# Replacements in a minibinder against a Fis family transcriptional regulator

The target was a Fis family transcriptional regulator from Gammaproteobacteria.

Target sequence: MRKSDKKINNNIRNILNQVCEQALIEVKNFVWLTHLVNYDKFPASLTIVCVFEFNDDLVQAKKSGSEAFLSDLIVKKLSTLNIKVKPEKQIIFDTEQNCENEHNGNWQLRLQP

Starting binder sequence: QSEVRKTLKKNGGNLKADPQTPYQITLYILAYEGELVSLKAEMAALKADGGAAAKVELEVKKKQYAFIEKKIKKLKKQLKREEAKEAAQ

In silico complex, binder last:
């Protein structure tokens, strides 16, 4: 990883920590998020995965507008770094339940082909 | 192939996930502990209801509770390991 990529990544991590802190207070049953990136294809490759515990929690988040709220918050926070993302392609919602059922709880395996 | 993996491939492939930090692991433990408190309250309400549908839902909630307890135990072990690694550096 180049020095410039490391600096950008640290800034993204810090901004997304702020999103996580706010979401833990304001979005029921939200658990955590992470980002994945290939800096050779940045910013189009930047992908944020938002994790809820159970599939029903995600169904309820869609109904309540919490999913849209979290998506909009991520877009807004990243824009403070002059990073534009297309939320329909670059923000993913998933569950621990899906990871348990499909990858035996192994997020490293689930998030890497 | 899961929808998550399909999206990751569409977004350029060879994506690398950012490693979790001790601070982030602490936030995740707090989130899970909060979820256990909420789940315990829901289970108490279902026990008080006692109807047939409530009994079925209670068994689902009990399994969810046990699942989250296992996750918290794993995260606490992970946190101790990551904190030990930082202290050794």
């Amino acid at each position: 990883m180049r020095k410039s990529d490391k600096k950008i990544n640290n800034n993204i991590r810090n901004i997304l920590n702020q999103v996580c802190e706010q979401a833990l207070i304001e979005v029921k049953n939200f658990v955590w998020l992470t980002h994945l990136v290939n800096y050779d294809k940045f910013p189009a490759s930047l992908t944020i995965v938002c994790v809820f515990e159970f599939n029903d929690d995600l169904v309820q988040a869609k109904k309540s507008g919490s999913e849209a709220f979290l998506s909009d918050l991520i877009v807004k926070k990243l824009s403070t770094l002059n990073i534009k993302v297309k939320p329909e392609k670059q923000i993913i919602f998933d569950t621990e339940q899906n990871c348990e059922n499909e990858h035996n709880g192994n997020w490293q395996l689930r998030l890497q082909p | 192939q899961s929808e998550v993996r399909k999206t990751l491939k569409k977004n350029g492939g060879n994506l690398k996930a950012d490693p979790q930090t001790p601070y982030q692991i602490t936030l995740y433990i707090l989130a899970y502990e909060g979820e256990l408190v909420s789940l315990k309250a829901e289970m108490a309400a279902l026990k008080a209801d006692g109807g047939a549908a409530a009994k079925v839902e209670l068994e689902v909630k009990k399994k969810q509770y046990a699942f989250i307890e296992k996750k918290i135990k794993k995260l606490k072990k992970q946190l101790k390991r990551e904190e030990a690694k930082e202290a050794a550096q």

Every structure, and every gain, loss or lack of change, was computed rather than measured.

## 1. Design p.Ala17Val

Binder Ala17, in the loop between helices 1 and 2, rested against target Leu36. With valine there, the design was expected to be a much weaker binder than the starting sequence, which remained the incumbent. No reliable binding arrangement emerged, possibly because a branched side chain did not fit so close to the target's strand.

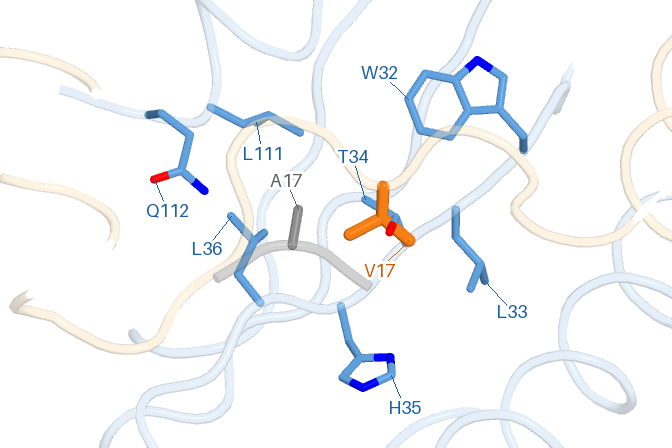
Replacement p.Ala17Val overlaid on the incumbent's pose, with the old side chain gray, the new one orange and target residues, including His35 and Leu36, blue. The close-ups each come from a single predicted structure, whose polar contacts are dashed; some don't hold up in repeat predictions, and the text doesn't count them.

## 2. Design p.Leu8Arg

Leu8, in binder helix 1, nestled among target Leu36, Thr47 and Leu111. Arginine was expected to make a far weaker binder. The design could not be placed with confidence, consistent with the cost of burying a charge in a largely nonpolar patch.

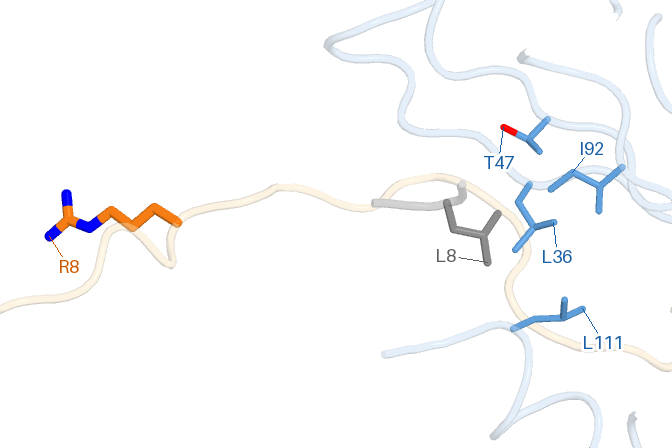
Replacement p.Leu8Arg overlaid on the incumbent's pose, with target Leu36, Thr47, Ile92 and Leu111.

## 3. Design p.Ser2Arg

Ser2, near the binder's N terminus, only grazed target Glu102 and Arg110. A much weaker binder was expected from this replacement. The modelled complex was uncertain, and although repulsion from target Arg110 was conceivable, serine's marginal contacts did not explain so large an effect.

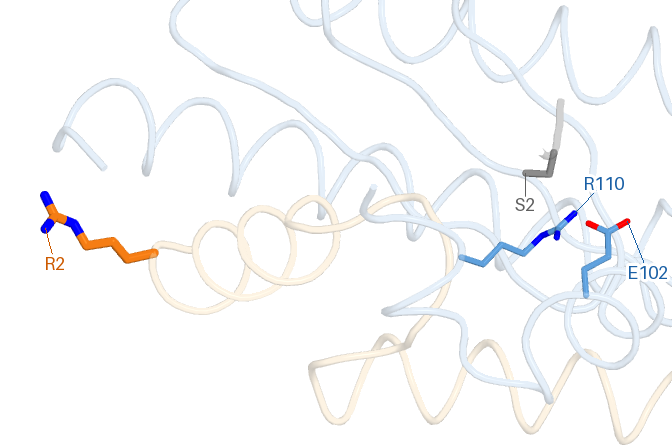
Replacement p.Ser2Arg overlaid on the incumbent's pose, with target Glu102 and Arg110.

## 4. Design p.Asn11Ala

Asn11, in binder helix 1, hydrogen-bonded to target Thr47 and the backbone of Lys89. The alanine design was expected to bind about as well as the incumbent and was not retained. Alanine merely brushed target Ser45 and Thr47, and binder Gly12 lost its bond to target Lys41. New packing elsewhere, including binder Val4 against target Ile92, may have compensated.

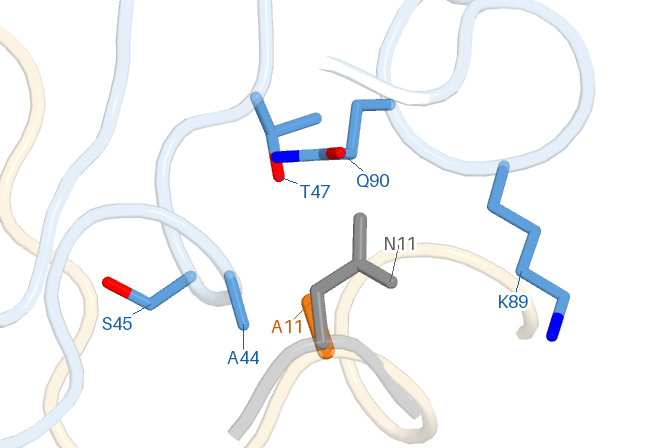
Replacement p.Asn11Ala, with target Ser45, Thr47 and Lys89.

## 5. Design p.Lys16Glu

Binder loop residue Lys16 formed a backbone-to-backbone hydrogen bond with target Val37. The glutamate design was expected to be a far weaker binder. It had no dependable pose. A backbone bond alone could not explain this sensitivity, though the charge reversal may have disturbed the loop.

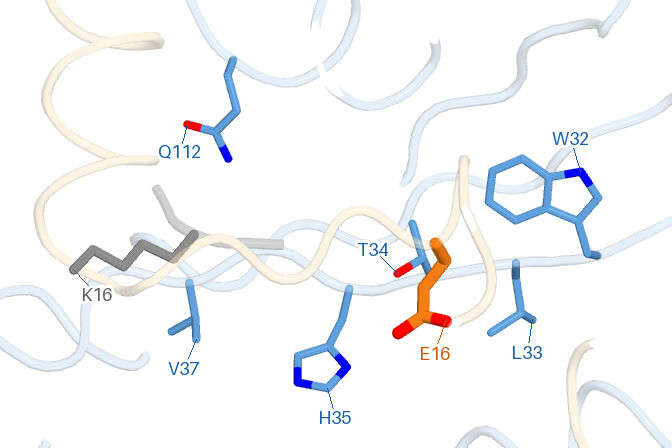
Replacement p.Lys16Glu overlaid on the incumbent's pose, with target His35 and Val37.

## 6. Design p.Ser2Gln, p.Thr21Asp and p.Gln24His

Binder Ser2 lightly touched target Glu102 and Arg110, loop residue Thr21 lay against target Arg13, and Gln24 in helix 2 hydrogen-bonded to target Asn17. Together, the replacements were expected to yield a much weaker binder. No credible complex was obtained, and the loss could not be assigned to any one of them.

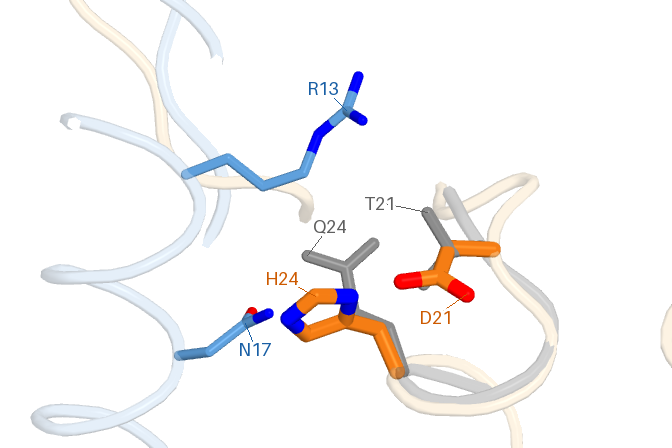
Replacements p.Gln24His and p.Thr21Asp overlaid on the incumbent's pose, with target Arg13 and Asn17.

## 7. Design p.Leu27Phe

Leu27, in binder helix 2, met target Leu24. With phenylalanine, the expectation was a far weaker binder. The ring reached target Cys20 and Glu21 as well as Leu24, but binder Tyr32 lost its hydrogen bond to target Glu53. The added bulk may have unsettled the helix despite making broader contact.

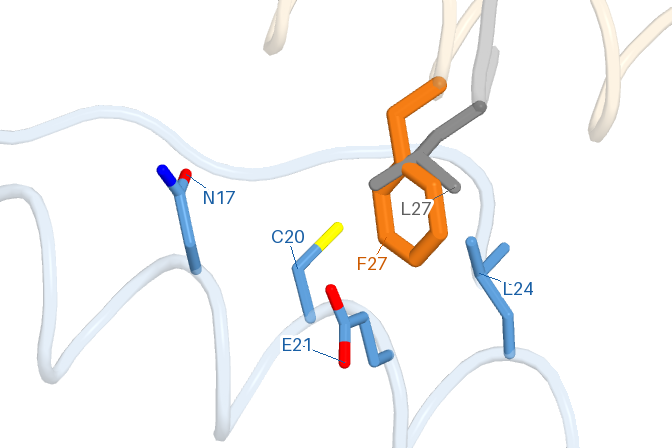
Replacement p.Leu27Phe, with target Cys20, Glu21 and Leu24.

## 8. Design p.Asn11Thr, p.Lys16Arg and p.Tyr28Val

Binder Asn11 bonded to target Thr47 and Lys89, and binder Lys16 to target Val37. Tyr28, in binder helix 2, lay against target Trp32 and hydrogen-bonded to the Leu33 backbone. This combination was expected to be a much weaker binder.

The pose shifted: Thr11 met target Leu36, Val28 met target Leu24 and Val31, and Arg16 bonded through its backbone to target Thr34 while nearing the similarly charged Arg13. Binder Gly12 and Gly13 lost their backbone bonds to the target. Ring loss and repulsion were plausible causes, but neither was isolated.

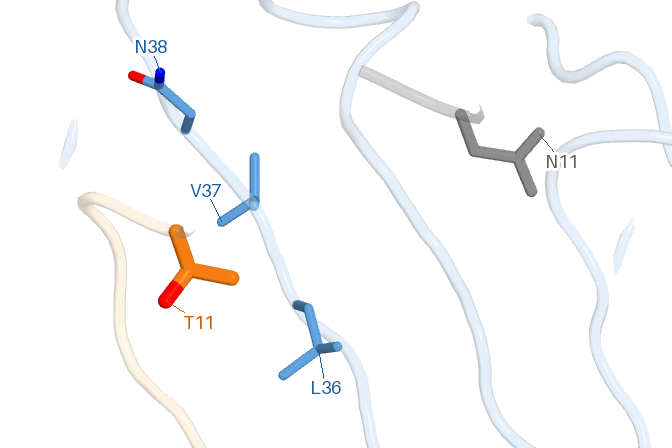
Replacement p.Asn11Thr, with the old binder overlaid on the new pose beside target Leu36, Val37 and Asn38.

## 9. Design p.Glu35Arg

Glu35, in binder helix 2, sat near target Glu53 and Asp57, which shared its negative charge. The arginine design was expected to be a stronger binder and became the incumbent. Arg35 formed a salt bridge with target Asp57 and leaned on Phe54. Turning repulsion into attraction at this acidic patch probably explained the gain.

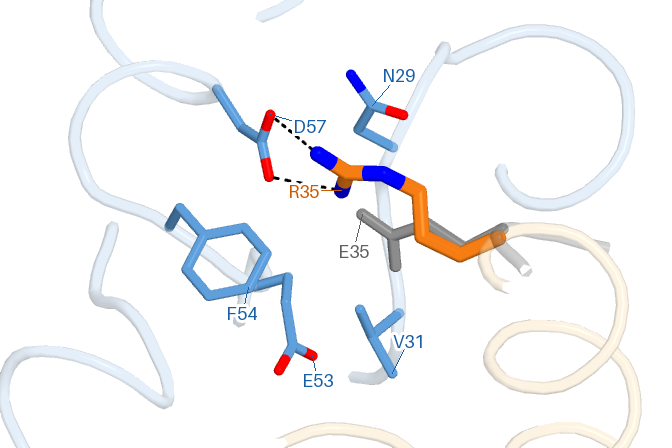
Replacement p.Glu35Arg, with target Glu53, Phe54 and Asp57.

## 10. Design p.Arg5Gln

In the new incumbent, Arg5 of helix 1 hydrogen-bonded to the target backbone at Leu109, Arg110 and Gln112. Glutamine left expected binding essentially unchanged, and the incumbent stood. Gln5 kept the bonds to target Leu109 and Arg110 and contacted Pro113, suggesting that a neutral hydrogen-bond donor sufficed.

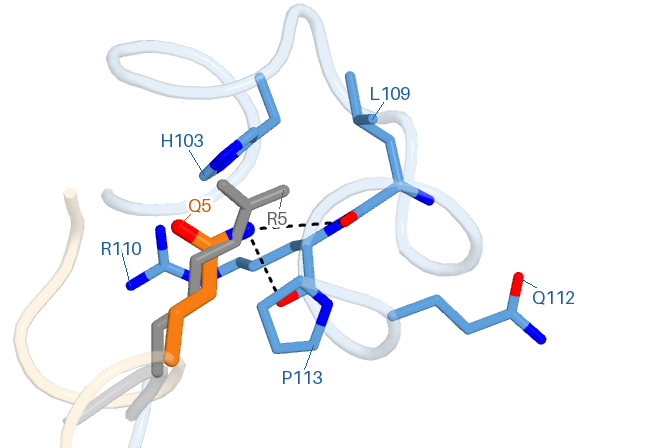
Replacement p.Arg5Gln, with target Leu109, Arg110, Gln112 and Pro113.

## 11. Design p.Asn14Gly

Binder loop residue Asn14 made only glancing contact with target Val37, Asn38 and Pro113. A far weaker binder was expected with glycine. The binder adopted a different pose, with the Gly14 backbone bonded to target Thr34 and His35. Glycine's flexibility may have cost the loop its original shape.

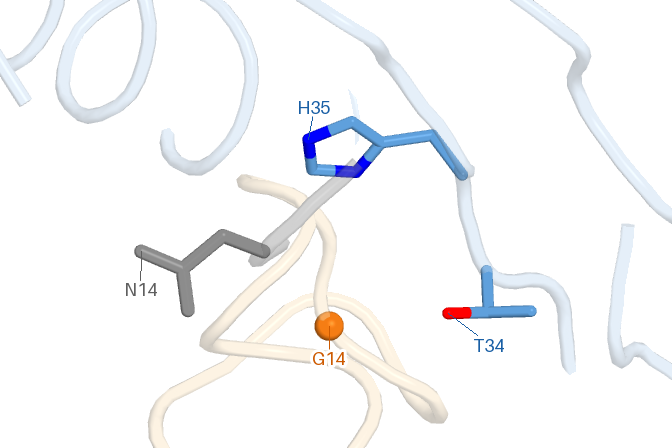
Replacement p.Asn14Gly, with the old binder overlaid on the new pose beside target Thr34 and His35.

## 12. Design p.Val4Phe, p.Lys16Gln and p.Tyr23Pro

In the binder, Val4 of helix 1 touched target Asp94, Lys16 paired with the target's Val37 backbone, and Tyr23 of helix 2 contacted target Asn17 and hydrogen-bonded to Glu21. The resulting design was expected to be a much weaker binder.

Phe4 reached target Val49, Ile92 and Leu111, but Gln16 lost the backbone pairing and Pro23 made no lasting contact. Binder Leu8 also left target Leu36 and Thr47. Crowding by the ring or helix distortion by proline could have contributed, though the effects were inseparable.

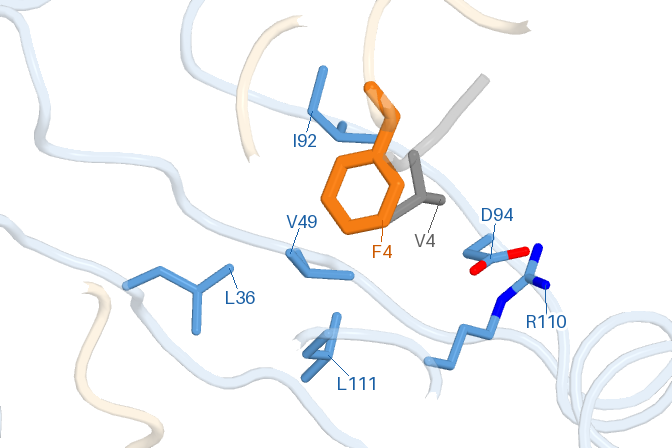
Replacement p.Val4Phe, with target Val49, Ile92 and Leu111.

## 13. Design p.Ile68Val

Ile68, in binder helix 3, lay against target Glu53 and Phe54. Valine was expected to make neither a stronger nor a weaker binder, so the incumbent was kept. The same contacts persisted, suggesting that isoleucine's extra methyl group added little.

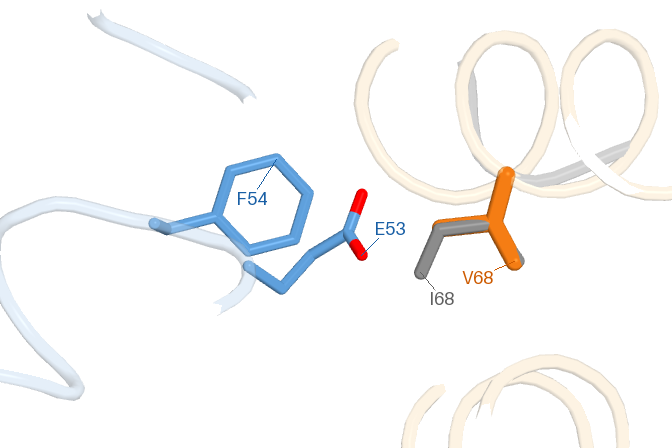
Replacement p.Ile68Val, with target Glu53 and Phe54.

## 14. Design p.Arg5Gln, p.Gly34Arg and p.Ile68Val

Gly34, in binder helix 2, had no consistent target contact. Binder Arg5 bonded to the backbone of target Leu109, Arg110 and Gln112, while binder Ile68 met target Glu53 and Phe54. The design was expected to be a stronger binder, and all three replacements were carried forward.

Arg34 hydrogen-bonded to the target's Leu24 backbone, Gln5 bonded to target His103 and the Arg110 backbone, and Val68 preserved the earlier packing. Because the other two replacements had been neutral individually, Arg34 was the likeliest contributor, but it was never tested alone.

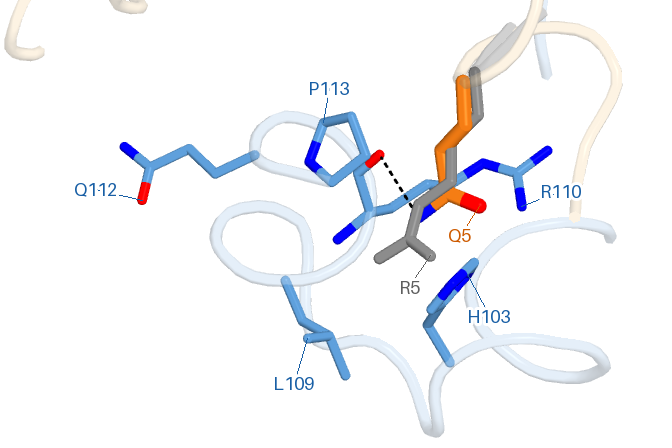
Replacement p.Arg5Gln, with target His103 and Arg110.

## 15. Design p.Leu8Ile

Binder Leu8 still sat among target Leu36, Thr47 and Leu111. Expected binding with isoleucine was comparable to the incumbent's, and the replacement was not adopted. Ile8 kept target Leu36 and Leu111 and traded Thr47 for Pro113. Unlike arginine, it apparently preserved the nonpolar character this site needed.

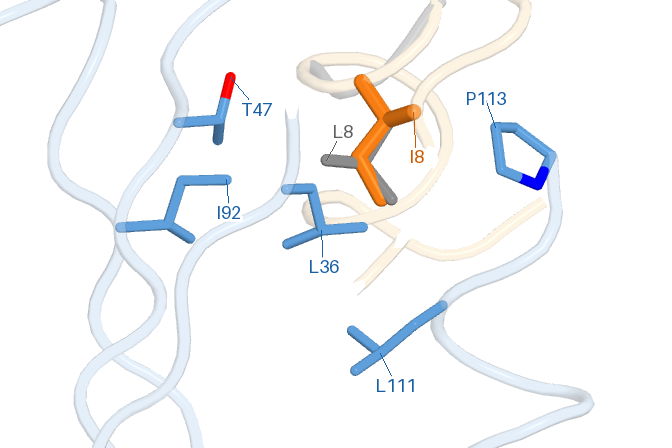
Replacement p.Leu8Ile, with target Leu36, Thr47, Leu111 and Pro113.

## 16. Design p.Gln64Lys

Gln64, in binder helix 3, rested on target Phe54. The lysine design was expected to be a similar binder and did not displace the incumbent. Lys64 kept that contact and added a salt bridge to target Asp56, whose benefit was perhaps offset by the cost of shedding water.

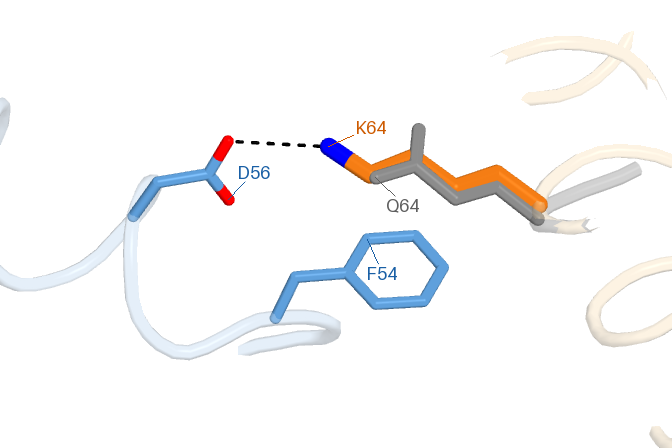
Replacement p.Gln64Lys, with target Phe54 and Asp56.

## 17. Design p.Thr21Asp

Binder loop residue Thr21 lay against target Arg13. Aspartate was expected to give a weaker binder, and the incumbent remained. Despite their opposite charges, Asp21 scarcely contacted target Arg13, so packing was apparently lost without a salt bridge in return.

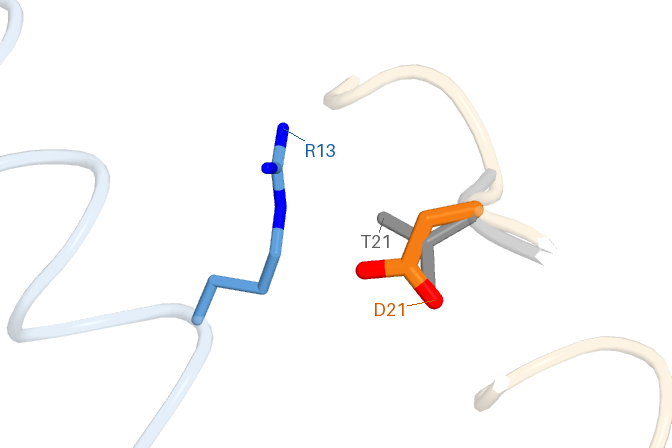
Replacement p.Thr21Asp, with target Arg13.

## Final design and target preferences

Design 14 was the best overall. It carried p.Arg5Gln, p.Gly34Arg, p.Glu35Arg and p.Ile68Val, and was expected to be a much stronger binder than the start, with a confidently predicted interface.

Final binder sequence: QSEVQKTLKKNGGNLKADPQTPYQITLYILAYERRLVSLKAEMAALKADGGAAAKVELEVKKKQYAFVEKKIKKLKKQLKREEAKEAAQ

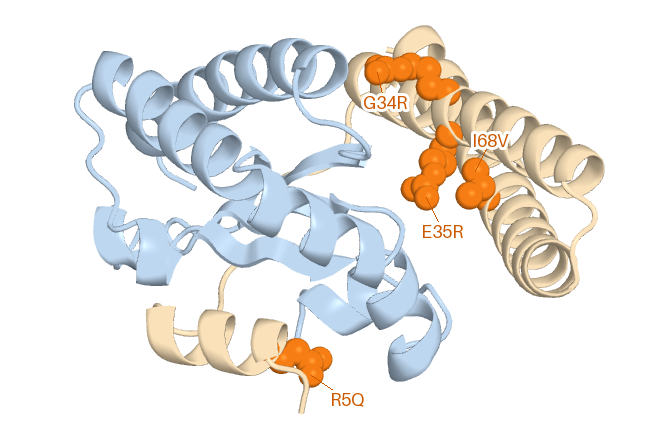
The final complex, with the target pale blue, the binder pale orange and side chains differing from the start as orange spheres.

The predictions favored an aliphatic residue at binder position 8, facing target Leu36 and Leu111, and accepted arginine or glutamine as the donor at position 5. In the loop pairing with target His35 and Val37, they favored keeping binder Asn14, Lys16, the small Ala17 and Thr21. In helix 2, they favored leucine at 27 and arginine at 35, beside target Glu53 and Asp57, and probably arginine at 34. Binder Asp18, salt-bridged to target Arg13, and the binder's aromatic Tyr23, Tyr28, Tyr32 and Phe67 also carried the modelled interface, although none was varied alone.

Alanine at binder position 11, lysine at 64 and valine at 68 were tolerated. The predictions disfavored arginine at 2 or 8, glycine at 14, acidic residues at 16 or 21, and added bulk at 17 or 27.